Changes to a nanobody against RNA-binding protein EIZ39_09855

Target, RNA-binding protein EIZ39_09855 from Bacillota: MSYEKVKQATQLTIGMKQTLKAVEQGMVKEVFVAKDADPKVTGKIALLCKEKNIPVEIVDSMKQLGKACGIEVGAATAAILIHE

Starting nanobody, numbered sequentially along the chain: DVQLVESGGGLVQAGGSLRLSCAASGFTFSSYSIYWGRQAPGKGREWVSGISGSGSFIAYASSVKGRFTISRDNAKNTLYLQMNNLKPEDTALYYCVKAPRDIIFDEGYLSPNWYWGQGTQVTVSS

Modelled complex:
Amino acid sequence: MSYEKVKQATQLTIGMKQTLKAVEQGMVKEVFVAKDADPKVTGKIALLCKEKNIPVEIVDSMKQLGKACGIEVGAATAAILIHE
Amino acid sequence: DVQLVESGGGLVQAGGSLRLSCAASGFTFSSYSIYWGRQAPGKGREWVSGISGSGSFIAYASSVKGRFTISRDNAKNTLYLQMNNLKPEDTALYYCVKAPRDIIFDEGYLSPNWYWGQGTQVTVSS
């Protein structure tokens, strides 16, 4: 399941601002969006990812995504970064 | 063994400056984001600033933005915090904090379960 990819990732962004920056710079392998997150927060990221052909995966909840990222708070979105 | 040793704290007048250092060992420093956190007397731990492994992503708490500058020297395994225009509310024990990987946030989060150094005291008198 998608949470394992997040748990295993070596480099992540968490939050709209850093994720958008990374997507604009072409540094993102995949984006994750929690389905209980505010669409106002997540919609801009989803639109940009569609334009740039970056995979977006909808995950169960902000609580579960935050847990997968290794934090004790919810996360509306996270991105796995491309790293050489 | 992971080690984080903070230094550079002290007593300073309001408006003054201090530069904190954090010497890291026991892990590949450049592969991890590192954070400054702080804890004022009688208060919870607060995120101050973070920097990605390469230094390319940096974030600050709104309370310190424009006054504090985080940096790292990966050749020296050292994290820095330049603190300018210090205020009495900046008085706290300042910690260097190692994340479990290279995690980049909009606004800070610090887990009490990550690796925290022993801290260096900053006291700002009015």

All structures and binding effects described here are computed predictions, not measurements.

Mutant 1. According to the structural model, changing the binder's aspartate 102 to proline and tyrosine 109 to lysine decreases binding. Originally, these CDR3 residues hydrogen-bond to the target, Asp102 to Thr10, Gln11 and Leu12, and Tyr109 to Glu72. Losing a backbone NH and an aromatic ring could both hurt, but the mutant cannot be placed reliably, so the cause is uncertain.

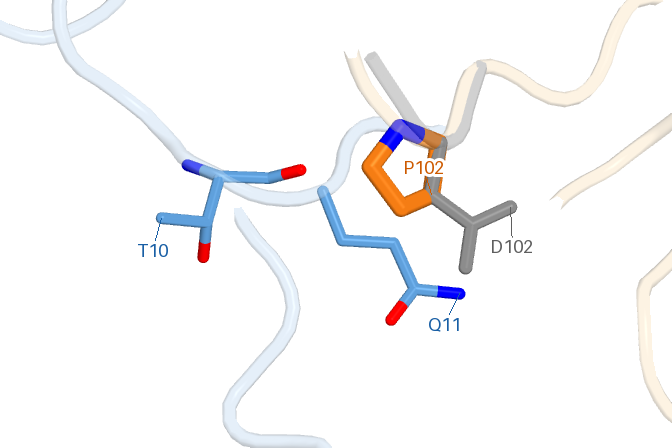
Aspartate 102 to proline, with the old side chain gray, the new one orange, and target Thr10 and Gln11 blue. Only one of the repeated predictions is pictured each time, with dashes for its possible hydrogen bonds; the description keeps to bonds found in a majority of the models.

Mutant 2. Once isoleucine 103 is changed to arginine, the nanobody becomes a far weaker binder in the prediction. Ile103 rests against target Ile14, while the mutant has no dependable modelled position. A long, charged side chain probably suits this nonpolar spot poorly. The starting design remains the incumbent.

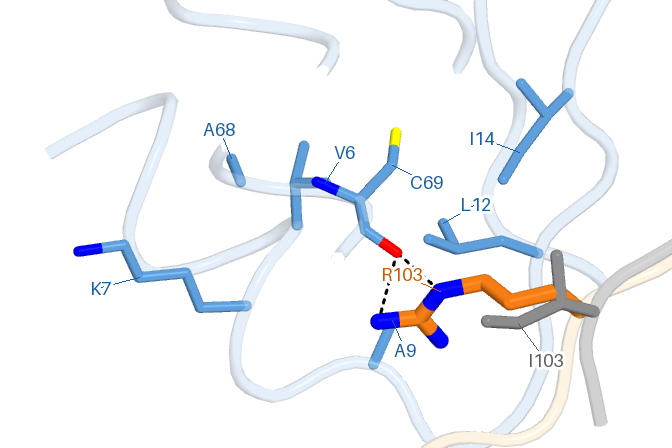
Isoleucine 103 to arginine, with target residues including Leu12, Ile14 and Cys69.

Mutant 3. Aspartate 102 to threonine with phenylalanine 105 to tyrosine, set against the incumbent, gives a predicted tie. Thr102 loses the hydrogen bond to target Gln11 but keeps the backbone pairing, and Tyr105 meets target Ile14 and Ile71 as phenylalanine does. New bonds from CDR2 to target Glu84 bring no net gain, and neither change is kept.

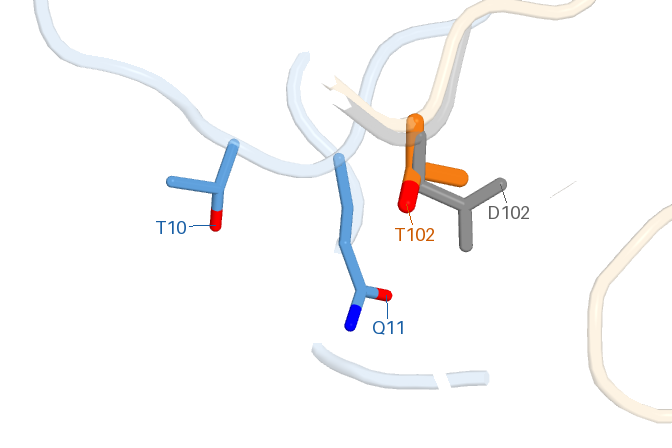
Aspartate 102 to threonine, with target Thr10 and Gln11.

Mutant 4. Phenylalanine 57 to leucine leaves predicted binding on par with the incumbent. In CDR2, Phe57 lies against target Lys21, Ala22 and Met27. Leucine gives up Ala22 but holds the others, so a smaller hydrophobic group appears adequate. Phe57 stays.

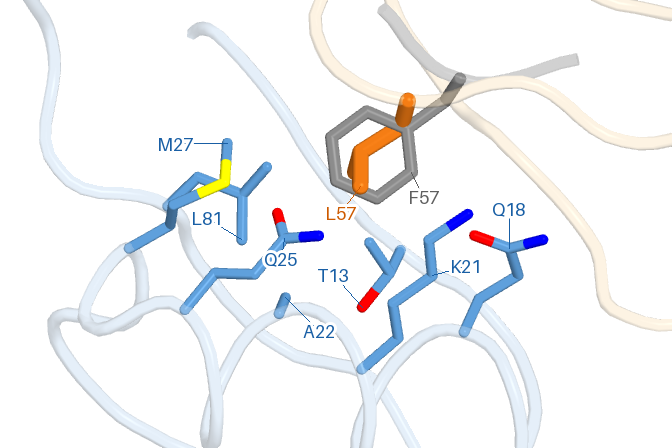
Phenylalanine 57 to leucine, with target residues including Lys21, Ala22 and Met27.

Mutant 5. The mutant combining serine 56 to tyrosine and isoleucine 103 to leucine is expected to bind far more avidly than the incumbent. Ser56 only grazes target Lys21, whereas Tyr56 covers target Lys21, Gln25 and Met27 and hydrogen-bonds to Gln25. Leu103 reaches target Leu12 as well as Ile14. Either gain in packing could contribute, and this mutant becomes the incumbent.

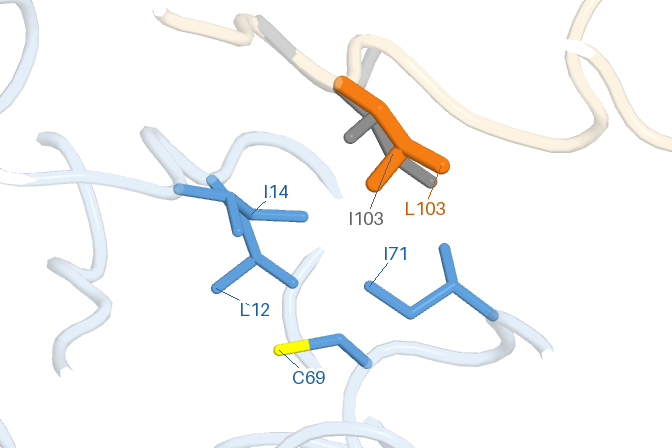
Isoleucine 103 to leucine, with target Leu12, Ile14, Cys69 and Ile71.

Mutant 6. Glycine 53 to lysine seems to enhance modelled affinity. Gly53 has no consistent partner, but Lys53 lies against target Glu84, which binder Ser52 and Ser54 now also engage. A positive charge plausibly suits this acidic chain end, although no salt bridge is evident. The change is carried forward.

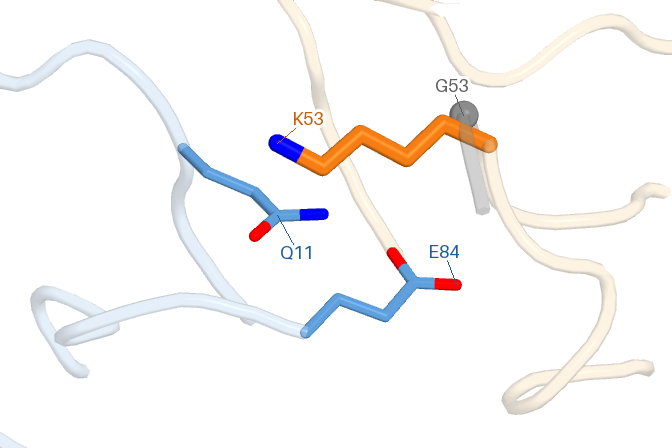
Glycine 53 to lysine, with target Gln11 and Glu84.

Mutant 7. According to the model, aspartate 102 to asparagine with leucine 103 to isoleucine decreases binding. Asn102 removes a negative charge near target Glu84 but loses the hydrogen bond to target Gln11, and Ile103 no longer reaches target Leu12. Either loss may outweigh the relief of repulsion. The incumbent stands.

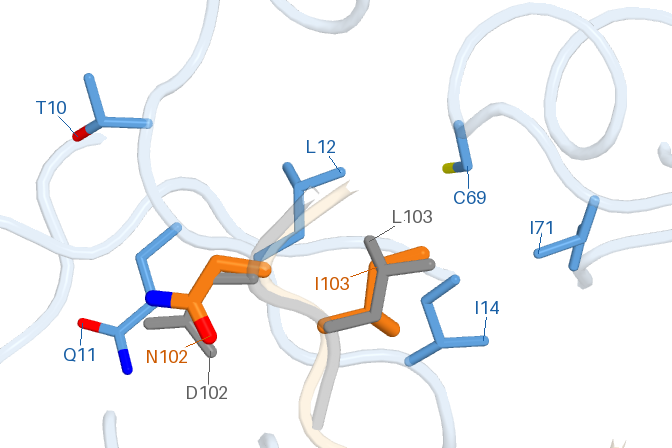
Aspartate 102 to asparagine and leucine 103 to isoleucine, with target residues including Gln11, Leu12 and Ile14.

Mutant 8. Once aspartate 106 is changed to phenylalanine, the nanobody is predicted to bind more tightly. Asp106 hydrogen-bonds to the target backbone at Ile14 and at Met16 through Gln18, the start of a helix. Phe106 trades those bonds for packing against target Gln18, while binder Glu107 takes up the bond to target Met16 and binder Phe105 reaches target Val73. The loop apparently gains packing while still capping the helix with an acid. This mutant becomes the incumbent.

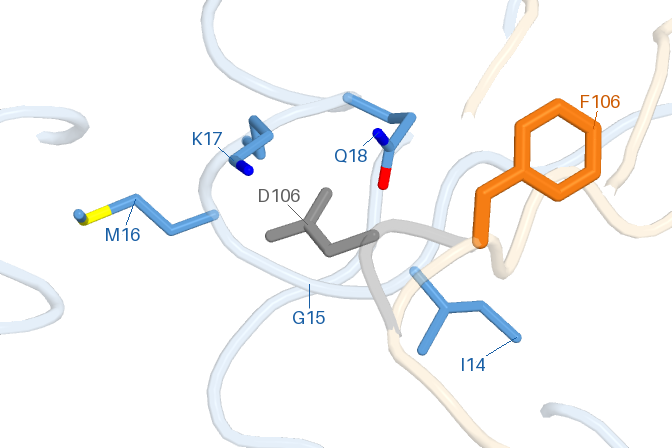
Aspartate 106 to phenylalanine, with target Ile14 through Gln18.

Mutant 9. Glycine 55 to serine ties with the incumbent in computed binding. Both residues merely brush target Glu84, and a new bond from the backbone of binder Tyr56 to that glutamate brings no evident benefit. Gly55 is retained.

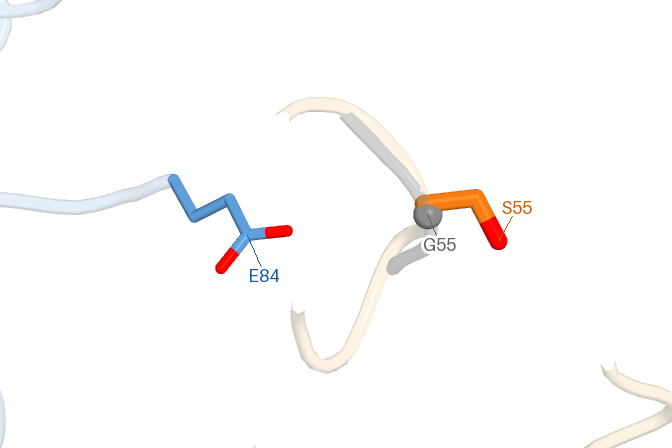
Glycine 55 to serine, with target Glu84.

Mutant 10. Glutamate 107 to aspartate gives a binder predicted to be on par with the incumbent. Glu107 touches target Gly15 and bonds to the backbone of target Met16 and Lys17, while the shorter aspartate hardly reaches the surface. The contacts do not explain the tie, though the retained negative charge may still suit the helix's amino end. Glu107 stays.

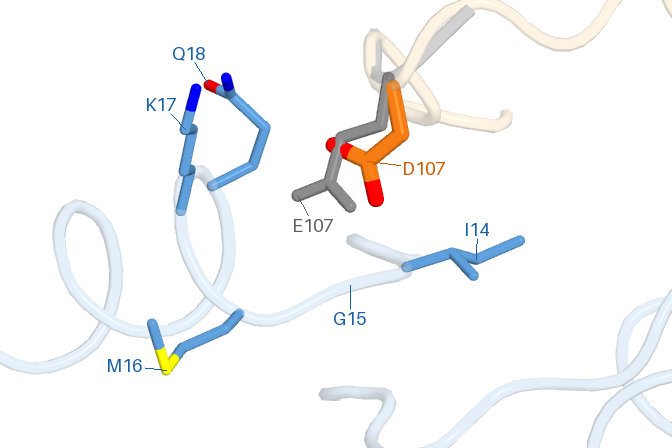
Glutamate 107 to aspartate, with target Ile14 through Gln18.

Mutant 11. The phenylalanine 105 to asparagine mutant is expected to bind far less avidly than the incumbent. Phe105 spans target Ile14, Ile71 and Val73, whereas asparagine keeps only Ile14. A small polar amide is probably poor cover for this hydrophobic patch, and the change is dropped.

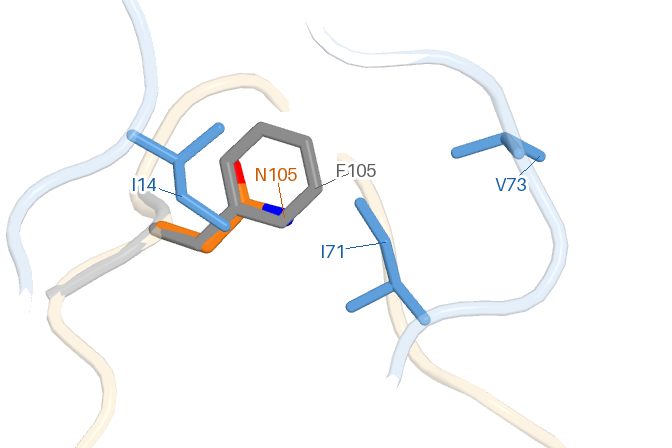
Phenylalanine 105 to asparagine, with target Ile14, Ile71 and Val73.

Mutant 12. Tyrosine 56 to asparagine seems to leave predicted affinity intact. Asn56 loses target Gln25 and Met27 but keeps its backbone bond to target Lys21 and its contact with target Glu84. The ring thus looks dispensable here, which hints that Leu103 matters more in mutant 5, although the background now differs. The incumbent keeps Tyr56.

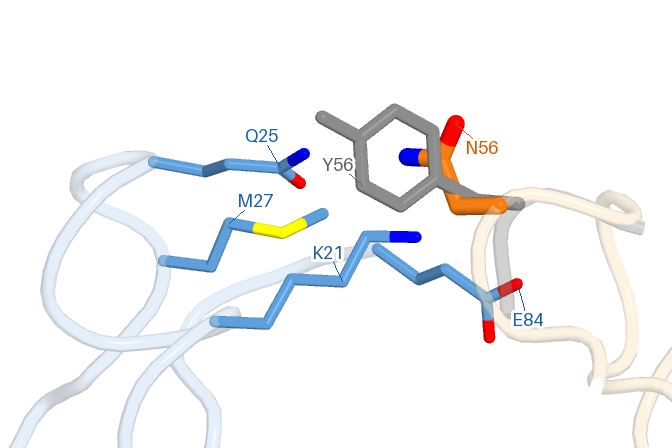
Tyrosine 56 to asparagine, with target Lys21, Gln25, Met27 and Glu84.

Mutant 13. According to the model, phenylalanine 106 to asparagine greatly decreases binding. Packing against target Gln18 dwindles to a glancing touch, and binder Glu107 loses its hold on target Gly15 and Met16. Asparagine seems to supply neither phenylalanine's bulk nor the original aspartate's helix-capping bonds. It is not kept.

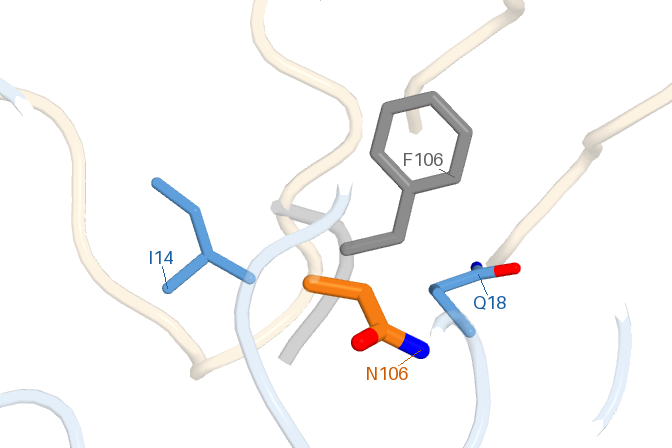
Phenylalanine 106 to asparagine, with target Ile14 and Gln18.

Mutant 14. Once phenylalanine 106 is changed to proline, the nanobody is predicted to bind far more weakly. Pro106 meets target Ile14 instead of Gln18, and binder Phe105 comes away from target Ile14, Ile71 and Val73. Proline's constrained backbone probably reshapes the loop and displaces its neighbor. Phe106 stays.

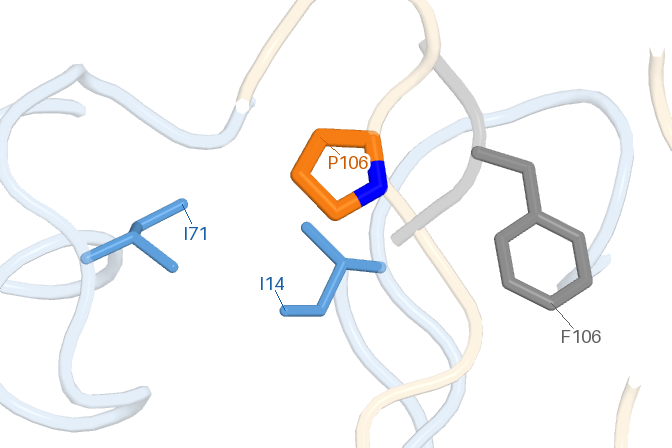
Phenylalanine 106 to proline, with the old binder laid onto the new pose, and target Ile14 and Ile71.

Mutant 15. Serine 52 to threonine with tyrosine 109 to histidine leaves a large predicted advantage to the incumbent. Thr52 loses serine's hydrogen bond to target Glu84. His109 keeps target Val73 but lacks tyrosine's packing against target Ile71 and bonds to target Glu72. Both sites suffer, so neither change can be blamed alone, and both are discarded.

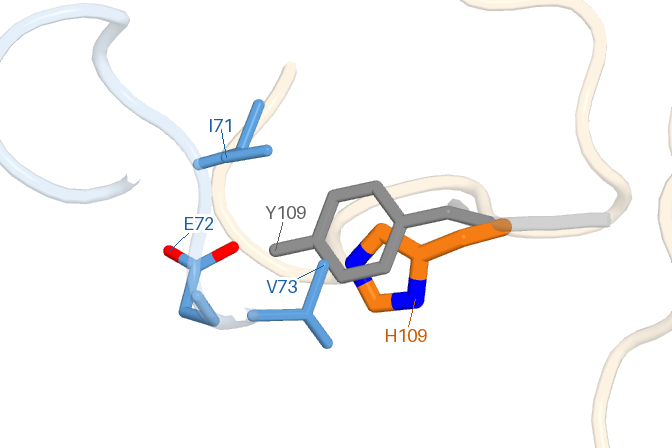
Tyrosine 109 to histidine, with target Ile71, Glu72 and Val73.

Mutant 16. Glutamate 107 to leucine seems to diminish computed affinity. The bonds to the backbone of target Met16 and Lys17 disappear, and binder Tyr109 loses contact with target Ile71. Aspartate makes similarly faint contact at 107 yet is tolerated, so the missing negative charge is a plausible cause. The change is not kept.

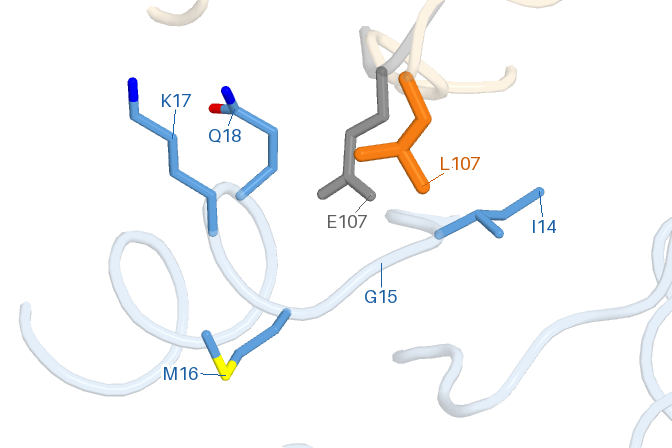
Glutamate 107 to leucine, with target Ile14 through Gln18.

The best design overall is mutant 8, which carries glycine 53 to lysine, serine 56 to tyrosine, isoleucine 103 to leucine and aspartate 106 to phenylalanine. Its interface is modelled with confidence, and its predicted binding is far better than that of the start.

Final sequence: DVQLVESGGGLVQAGGSLRLSCAASGFTFSSYSIYWGRQAPGKGREWVSGISKSGYFIAYASSVKGRFTISRDNAKNTLYLQMNNLKPEDTALYYCVKAPRDLIFFEGYLSPNWYWGQGTQVTVSS

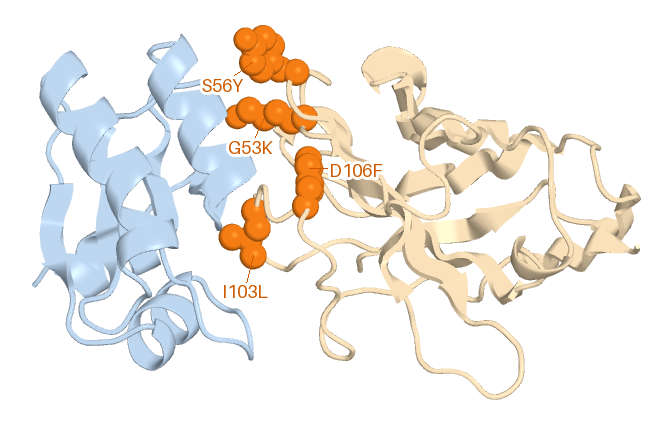
The whole final complex, with the target pale blue, the binder pale orange, and side chains that differ from the start as orange spheres.

The predictions favor a CDR3 that pairs its backbone with the target's strand, through binder Asp102 and Ile104 against target Leu12 and Ile14, and covers the nearby nonpolar surface with Leu103 and an aromatic ring at 105. They also favor phenylalanine at 106, against target Gln18, and an acidic residue at 107, near the start of that helix. Binder Tyr109 spans target Ile71 to Val73, though its contribution is never isolated. Binder Arg101 bonds to the target backbone, and binder Ser111 and Asn113 to target Glu72, but these positions go untested.

In CDR2, the predictions favor Lys53, flanked by serines that bond to target Glu84, while the alternatives tried at 55, 56 and 57 are tolerated. The changes to avoid in the binder are arginine at 103, asparagine at 105 or 106, proline at 106 and leucine at 107. Proline or asparagine at 102, isoleucine at 103, threonine at 52 and replacements of Tyr109 also call for caution, though the evidence against them comes only from paired changes.